Designing a minibinder against an ABM domain-containing protein

The target is an ABM domain-containing protein from Burkholderiales, possibly one domain of a longer chain.

Target sequence: MRVRSLLSLRVHPGQREAAAQAFARRRVLEECAEAIPGFLGGELMLSQDDPDLMYVSALWDGEASYRQWLASPVRAAQGPHLAIFLAQAPSSTLLEMAHSCNAPP

The starting binder has 93 residues: MSEEQKKRIEELLKEAEKLLEKLKEKKEELEEEGADEEEIEKIEDDIFIAEVIKAILEYLLKNDDKNPEQLEKQLDNIQQVIIEIQAHYFGQQ

Modelled complex:
Amino acid sequence: MRVRSLLSLRVHPGQREAAAQAFARRRVLEECAEAIPGFLGGELMLSQDDPDLMYVSALWDGEASYRQWLASPVRAAQGPHLAIFLAQAPSSTLLEMAHSCNAPP
Amino acid sequence: MSEEQKKRIEELLKEAEKLLEKLKEKKEELEEEGADEEEIEKIEDDIFIAEVIKAILEYLLKNDDKNPEQLEKQLDNIQQVIIEIQAHYFGQQ
Repeated sequence: MRVRSLLSLRVHPGQREAAAQAFARRRVLEECAEAIPGFLGGELMLSQDDPDLMYVSALWDGEASYRQWLASPVRAAQGPHLAIFLAQAPSSTLLEMAHSCNAPP
Repeated sequence: MSEEQKKRIEELLKEAEKLLEKLKEKKEELEEEGADEEEIEKIEDDIFIAEVIKAILEYLLKNDDKNPEQLEKQLDNIQQVIIEIQAHYFGQQ
């Protein structure tokens, strides 16, 4: 059913702020939402432990929607614009929701 | 890094600096011609990217890189972005 992707991005030292700004300016998540109906939302997150590390988390209505994104021309066009910041190849994993709990109001 | 990679970085840095100058001139022209907000925002984004490319290349020159294979891929990506921006505003060189 629902799956979560987690993309780990290591950037060149000193470039994380610029990388995060470029990600936002390029509208990476917004273009995904426009292109892929099964995209449910996502975040770009900065590691508080490692200043050169950031993550992209995205929620999908199923693995098929995530694979549709991976094959999308929209994603391919974004690729080089984000790759310039990366010190190494990104890594990703796809996660199934085993349990969740919302904090009480 | 090899001497060939160092020369490639220096050449790309010169191209990025030239691109940045041309983009700033183009932005002024677009503003004088009354270009719409989307056109101005687009070129501002490309100016930002050109400035970042310059900073990345300067960083790569100052740091004896430890992974020559990954450096080559990085330079390929940088070159591709420069070419795409140039083609969008100025056509092929």

The site on the target includes a helical stretch from Gln15 to Arg25, another from Pro80 to Phe85, and loop residues His12, Pro13 and Leu86 to Ala89. The binder meets it with its second and third helices. All structures and effects on binding here are computed predictions, not measurements. Each round changes the binder and compares it with the baseline, the best design so far.

Problem: Round 1 makes L60Y/Q80I, in the second and third helices respectively. How does it compare with the start?

Solution: It scores above the start and becomes the baseline. Leu60 only grazed the target's His12, whereas Tyr60 rests against it and forms a hydrogen bond. The binder's Ile80 keeps glutamine's contact with the target's Pro80, offering a more hydrophobic surface. The binder's Gln74 also shifts its backbone hydrogen bonding from target Ile84 to Ala83 and Leu86. Either change could account for the gain.

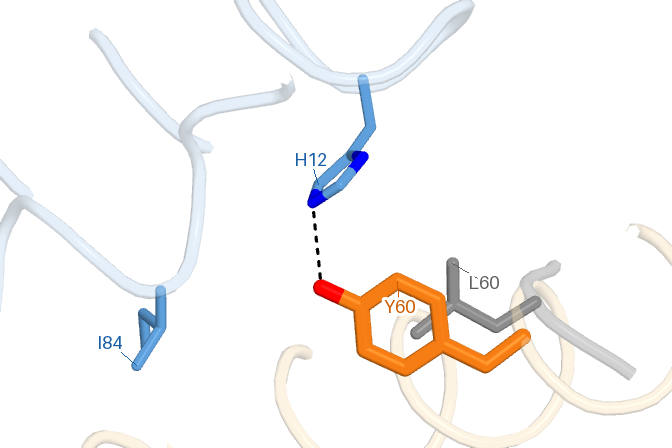
L60Y near target His12 and Ile84, with the old side chain gray, the new one orange and target residues blue. Throughout, dashed lines are the polar contacts of just the one model drawn; the discussion ignores those that don't recur across predictions.

Problem: What does I56L do in the second helix?

Solution: Predicted affinity is lower. Ile56 touches the target's His12, Gln15 and Ile84, while leucine misses Gln15. The binder's Lys66 also loses a hydrogen bond to the backbone of target Ala87. The isomers are equally large, so the position of the branch probably matters.

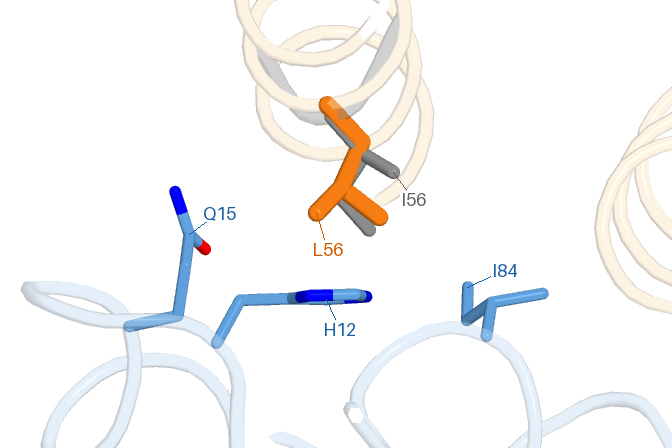
I56L with target His12, Gln15 and Ile84.

Problem: V81I adds one carbon in the third helix. What follows?

Solution: The score is about level, so the binder keeps Val81. Isoleucine retains valine's contacts with the target's Pro80 and His81 and reaches its Ile84 too. There seems to be room for the extra carbon, but little reward.

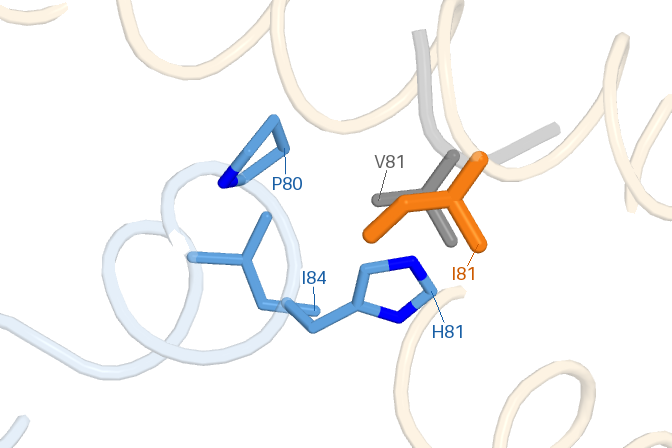
V81I with target Pro80, His81 and Ile84.

Problem: How does Y60N/N77I fare?

Solution: It scores below the baseline. Asn60 has no lasting contact with the target, giving up tyrosine's hold on His12. The binder's residue 77 moves from target Pro80 to Ala83 and Ile84, and its Gln74 loses both backbone hydrogen bonds. The missing ring is a plausible cause, though this pair cannot isolate it.

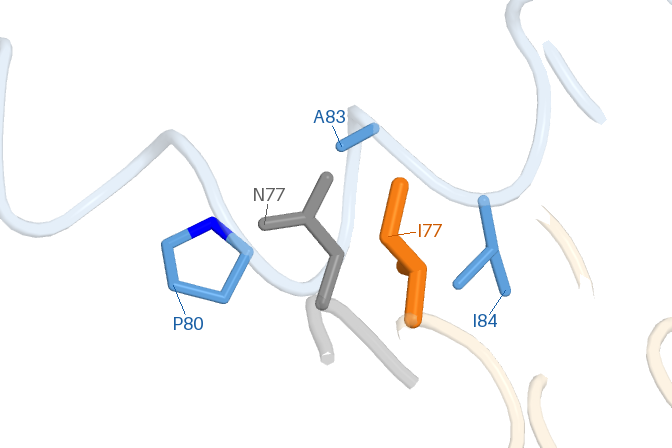
N77I with target Pro80, Ala83 and Ile84.

Problem: I78M puts a flexible, unbranched side chain in the third helix. What is the result?

Solution: Predicted affinity is essentially unchanged, and Ile78 stays. Both hydrophobic side chains lie against the target's Ile84, so methionine appears to do the same job on this baseline. The binder's Ile56 loses contact with that residue at no evident net cost.

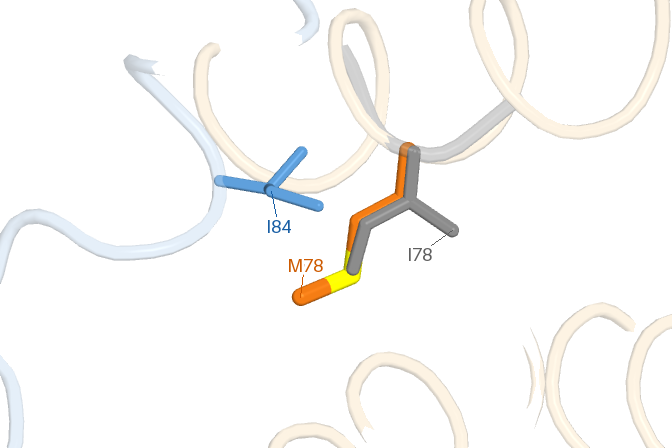
I78M with target Ile84.

Problem: What happens when Q74E turns an amide into an acid in the third helix?

Solution: The design scores far below the baseline. Gln74 hydrogen bonds to the backbone of target Ala83 and Leu86, while glutamate merely brushes His12, Ile84, Leu86 and Ala87. A carboxylate cannot donate hydrogen bonds to backbone carbonyls, and an unpaired charge is probably costly beside these largely nonpolar residues.

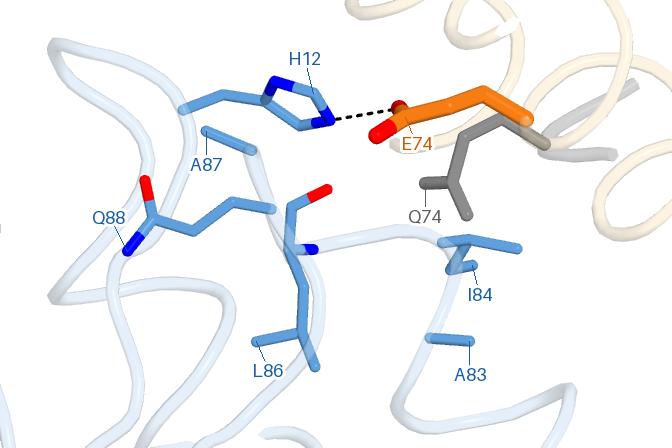
Q74E with target His12, Ala83, Ile84, Leu86, Ala87 and Gln88.

Problem: E84R reverses a charge in the third helix. How does the design respond?

Solution: Its predicted affinity is lower. The binder's Glu84 hydrogen bonds to the target's His81, whereas arginine bonds to the backbone of target Ala77 instead. A carboxylate is a natural partner for histidine, and the new bond apparently does not repay the loss.

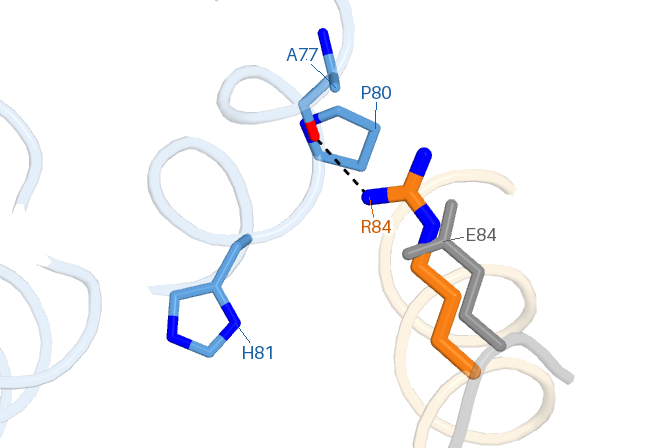
E84R with target Ala77, Pro80 and His81.

Problem: E44Q removes a charge from the second helix. What is its effect?

Solution: The score holds about steady, and Glu44 remains. Neither side chain makes a consistent contact with the target, which likely explains why the charge matters so little.

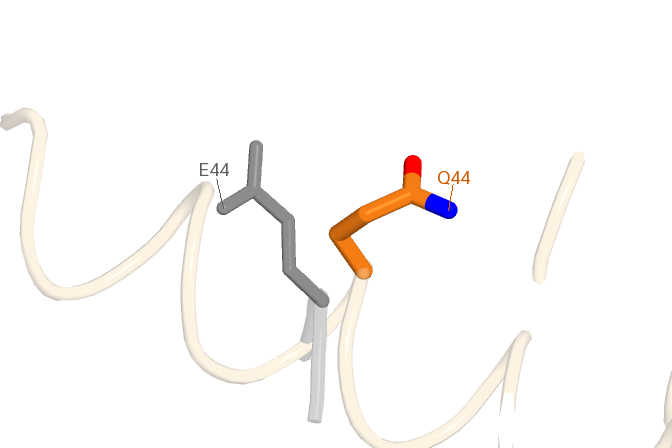
E44Q, with no target residue close enough to be drawn.

Problem: Where does Q74V, a short nonpolar replacement, leave the design?

Solution: It scores far above the baseline and takes its place. Valine gives up glutamine's hydrogen bonds to target Ala83 and Leu86 and nestles against Ile84. Elsewhere, the binder's Phe48, Ile49 and Ile56 gain contacts with target Arg25, Ile84 and Phe85, respectively. A compact hydrophobic residue may let the helices settle more closely, outweighing the lost bonds.

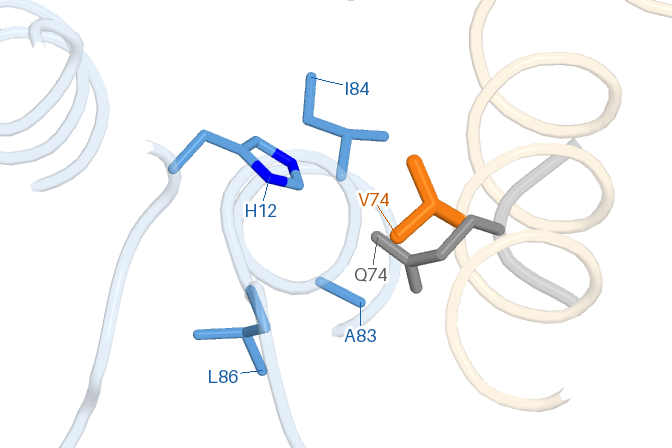
Q74V with target His12, Ala83, Ile84 and Leu86.

Problem: E44D shortens a side chain while keeping its charge. What follows?

Solution: Predicted affinity is much the same, so the change is not kept. Both acids only skim the target's Arg25. Together with E44Q, this suggests a peripheral position.

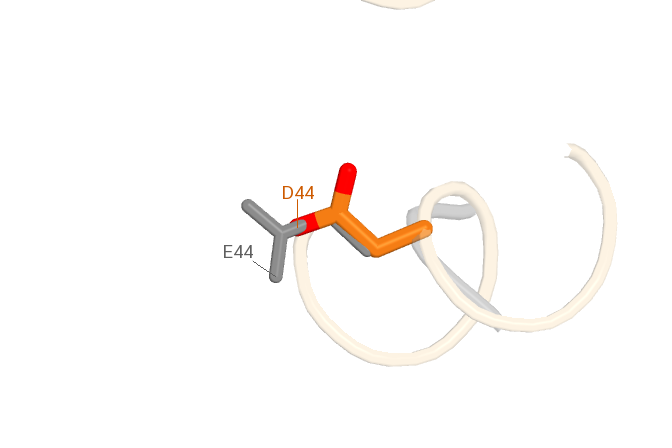
E44D, with no target residue near enough to be shown.

Problem: How does N77S/I78R, at adjacent positions in the third helix, compare?

Solution: Predicted affinity is far lower, and the binder can no longer be placed reliably on the target. In the baseline, Asn77 touches target Pro80 and Ala83, and Ile78 touches target Ile84. A long, charged arginine plausibly disrupts that hydrophobic contact, though serine may contribute.

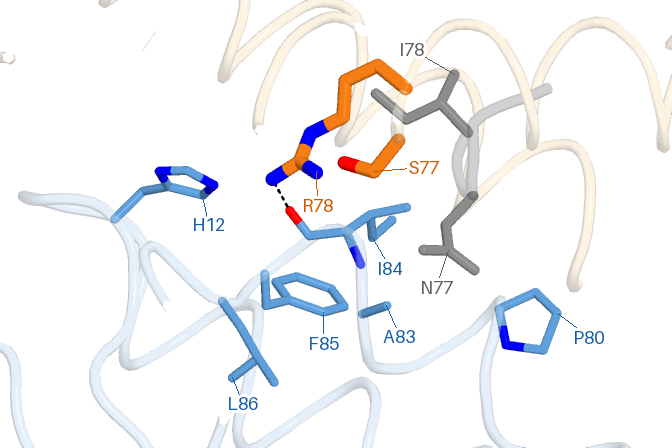
N77S/I78R with target His12, Pro80, Ala83, Ile84, Phe85 and Leu86.

Problem: What does I56L/I78R do, with one change in each contacting helix?

Solution: It scores far below the baseline, again with an uncertain binding arrangement. The replaced isoleucines both met target Ile84, and Ile56 also met His12 and Phe85. Arg78 is common to both collapses and is the likeliest cause, but it is never tried alone, and I56L carried its own cost earlier.

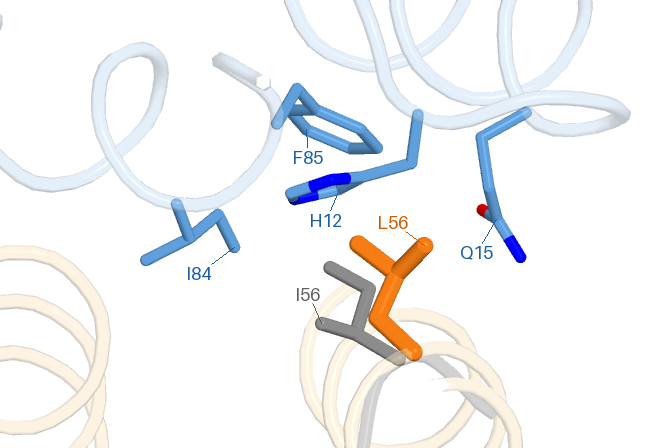
I56L, laid onto the earlier design's pose, with target His12, Gln15, Ile84 and Phe85.

Problem: V74I lengthens a branched side chain by one carbon. How does it fare?

Solution: Predicted affinity is lower. Ile74 touches the target's His12 and Ala87 in place of Ile84. The binder's Ile56 also loses target Ile84, and its Phe48 loses Ala22 and Arg25. Despite new contacts elsewhere, the extra bulk seems to shift the binder out of its better fit.

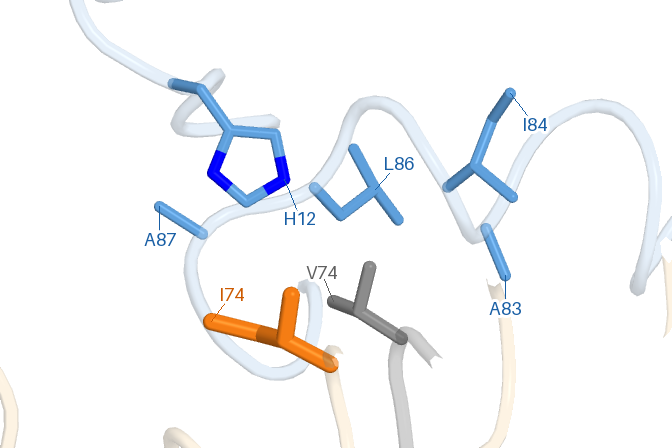
V74I with target His12, Ala83, Ile84, Leu86 and Ala87.

Problem: V52F places an aromatic ring in the second helix. What is the outcome?

Solution: The variant scores far below the baseline. Val52 touches target Phe85, and phenylalanine adds Gln15, Ala18 and Ile84. However, the binder's Ile56 loses target Ile84 and Phe85, and its Gln70 loses a hydrogen bond to the backbone of target Leu86. The ring probably crowds a space suited to valine.

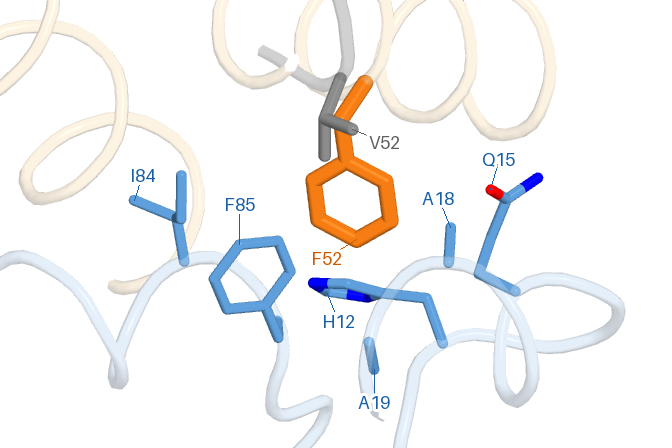
V52F with target His12, Gln15, Ala18, Ala19, Ile84 and Phe85.

Problem: N67K/I78D adds charges in a loop and the third helix. What happens?

Solution: The pair scores below the baseline. Lys67 loses asparagine's faint contact with target Ala87, and Asp78 hardly reaches target Ile84. The binder's Phe48 also slips from target Gln21 and Ala22. Weakening the hydrophobic contact at 78 is the more plausible cause, although the changes are not separated.

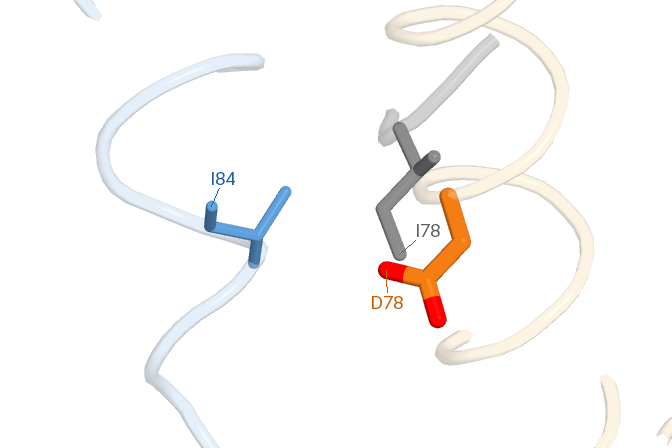
I78D with target Ile84.

Problem: What does N77I do by itself on the present baseline?

Solution: The score is about even, and Asn77 stays. Isoleucine keeps target Ala83 and trades Pro80 for Ile84, with gains and losses elsewhere. This points toward Y60N as the cause of the drop in round 4, although that baseline had Gln74.

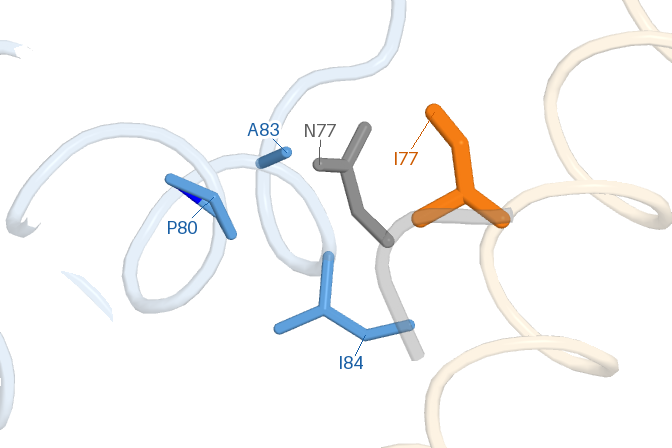
N77I beside target Pro80, Ala83 and Ile84.

Problem: F48I/I56V shrinks two hydrophobic side chains in the second helix. How does it compare?

Solution: Predicted affinity is lower. Phe48 spans the target's Ala18, Gln21, Ala22 and Arg25, while isoleucine holds none of them. Val56 keeps target His12 but loses Ile84 and Phe85. Both replacements seem too short, and their shares of the loss are unknown.

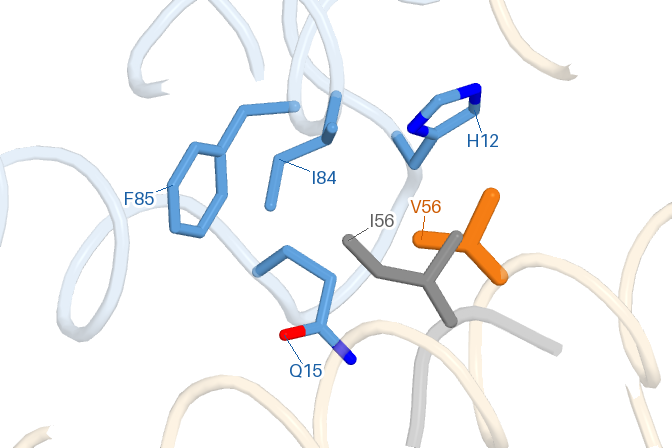
I56V with target His12, Gln15, Ile84 and Phe85.

Problem: What is the effect of V74P in the third helix?

Solution: It scores far below the baseline. Proline loses valine's contact with target Ile84, and the binder's Ile49 and Ile56 both leave target Phe85. Although small and nonpolar, proline lacks a backbone amide hydrogen and may distort the helix.

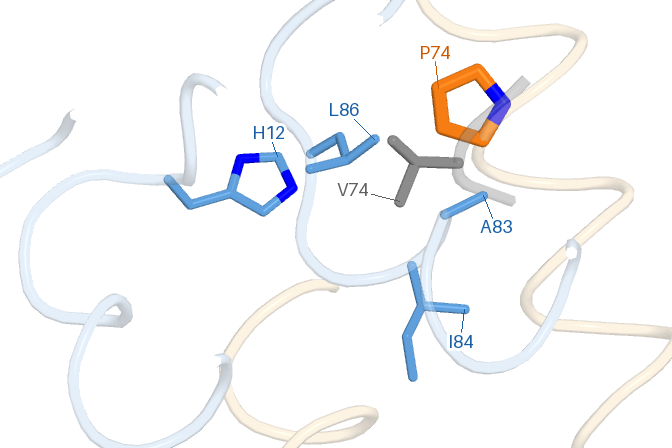
V74P with target His12, Ala83, Ile84 and Leu86.

Problem: I78M is tried on the baseline that carries Val74. What is the result?

Solution: Predicted affinity is higher, and the change is carried forward. Methionine still meets target Ile84, which gains the binder's Ile53 as a partner and loses its Ile56. The binder's Val74 also reaches target His12. Only Q74V distinguishes this baseline from that of round 5, so methionine's flexibility may pay off once valine sits one helical turn away.

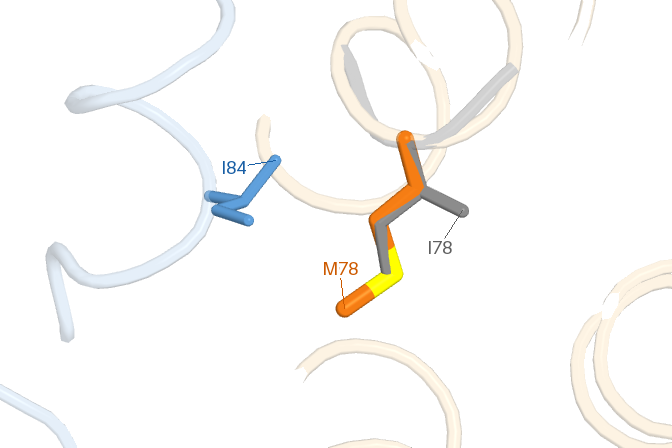
I78M beside target Ile84.

The best design overall carries L60Y/Q74V/I78M/Q80I. It scores far above the start, and its interface is predicted with confidence.

Final sequence: MSEEQKKRIEELLKEAEKLLEKLKEKKEELEEEGADEEEIEKIEDDIFIAEVIKAILEYYLKNDDKNPEQLEKVLDNMQIVIIEIQAHYFGQQ

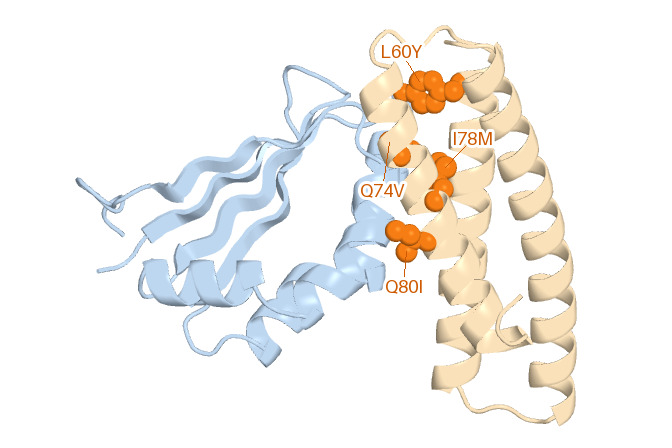
The whole final complex, with the target pale blue, the binder pale orange and side chains that differ from the start as orange spheres.

The predictions favor a closely fitted hydrophobic surface around the target's Ile84 and Phe85, supplied by the binder's Ile49, Val52, Ile53, Ile56, Val74 and Met78. Size and shape matter: valine is preferred at 52 and 74, isoleucine at 56, and methionine at 78 when Val74 is present.

Around that core, the favored design lays the binder's Phe48 across target Ala18, Gln21, Ala22 and Arg25, and its Ile80 and Val81 against target Pro80. Polar links join binder Tyr60 to target His12, binder Glu84 to target His81, binder Gln70 to the backbone of target Leu86, and binder Asp45 to target Arg25, though the last two are never varied. Binder positions 44, 77 and 81 tolerate the single changes tried.

The predictions argue against a ring at binder position 52, arginine at 84, and acid, proline or a bulkier branched residue at 74. Less directly, they disfavor charge at 78 and smaller side chains at 48, 56 and 60. They reward a good fit over simply touching more of the target.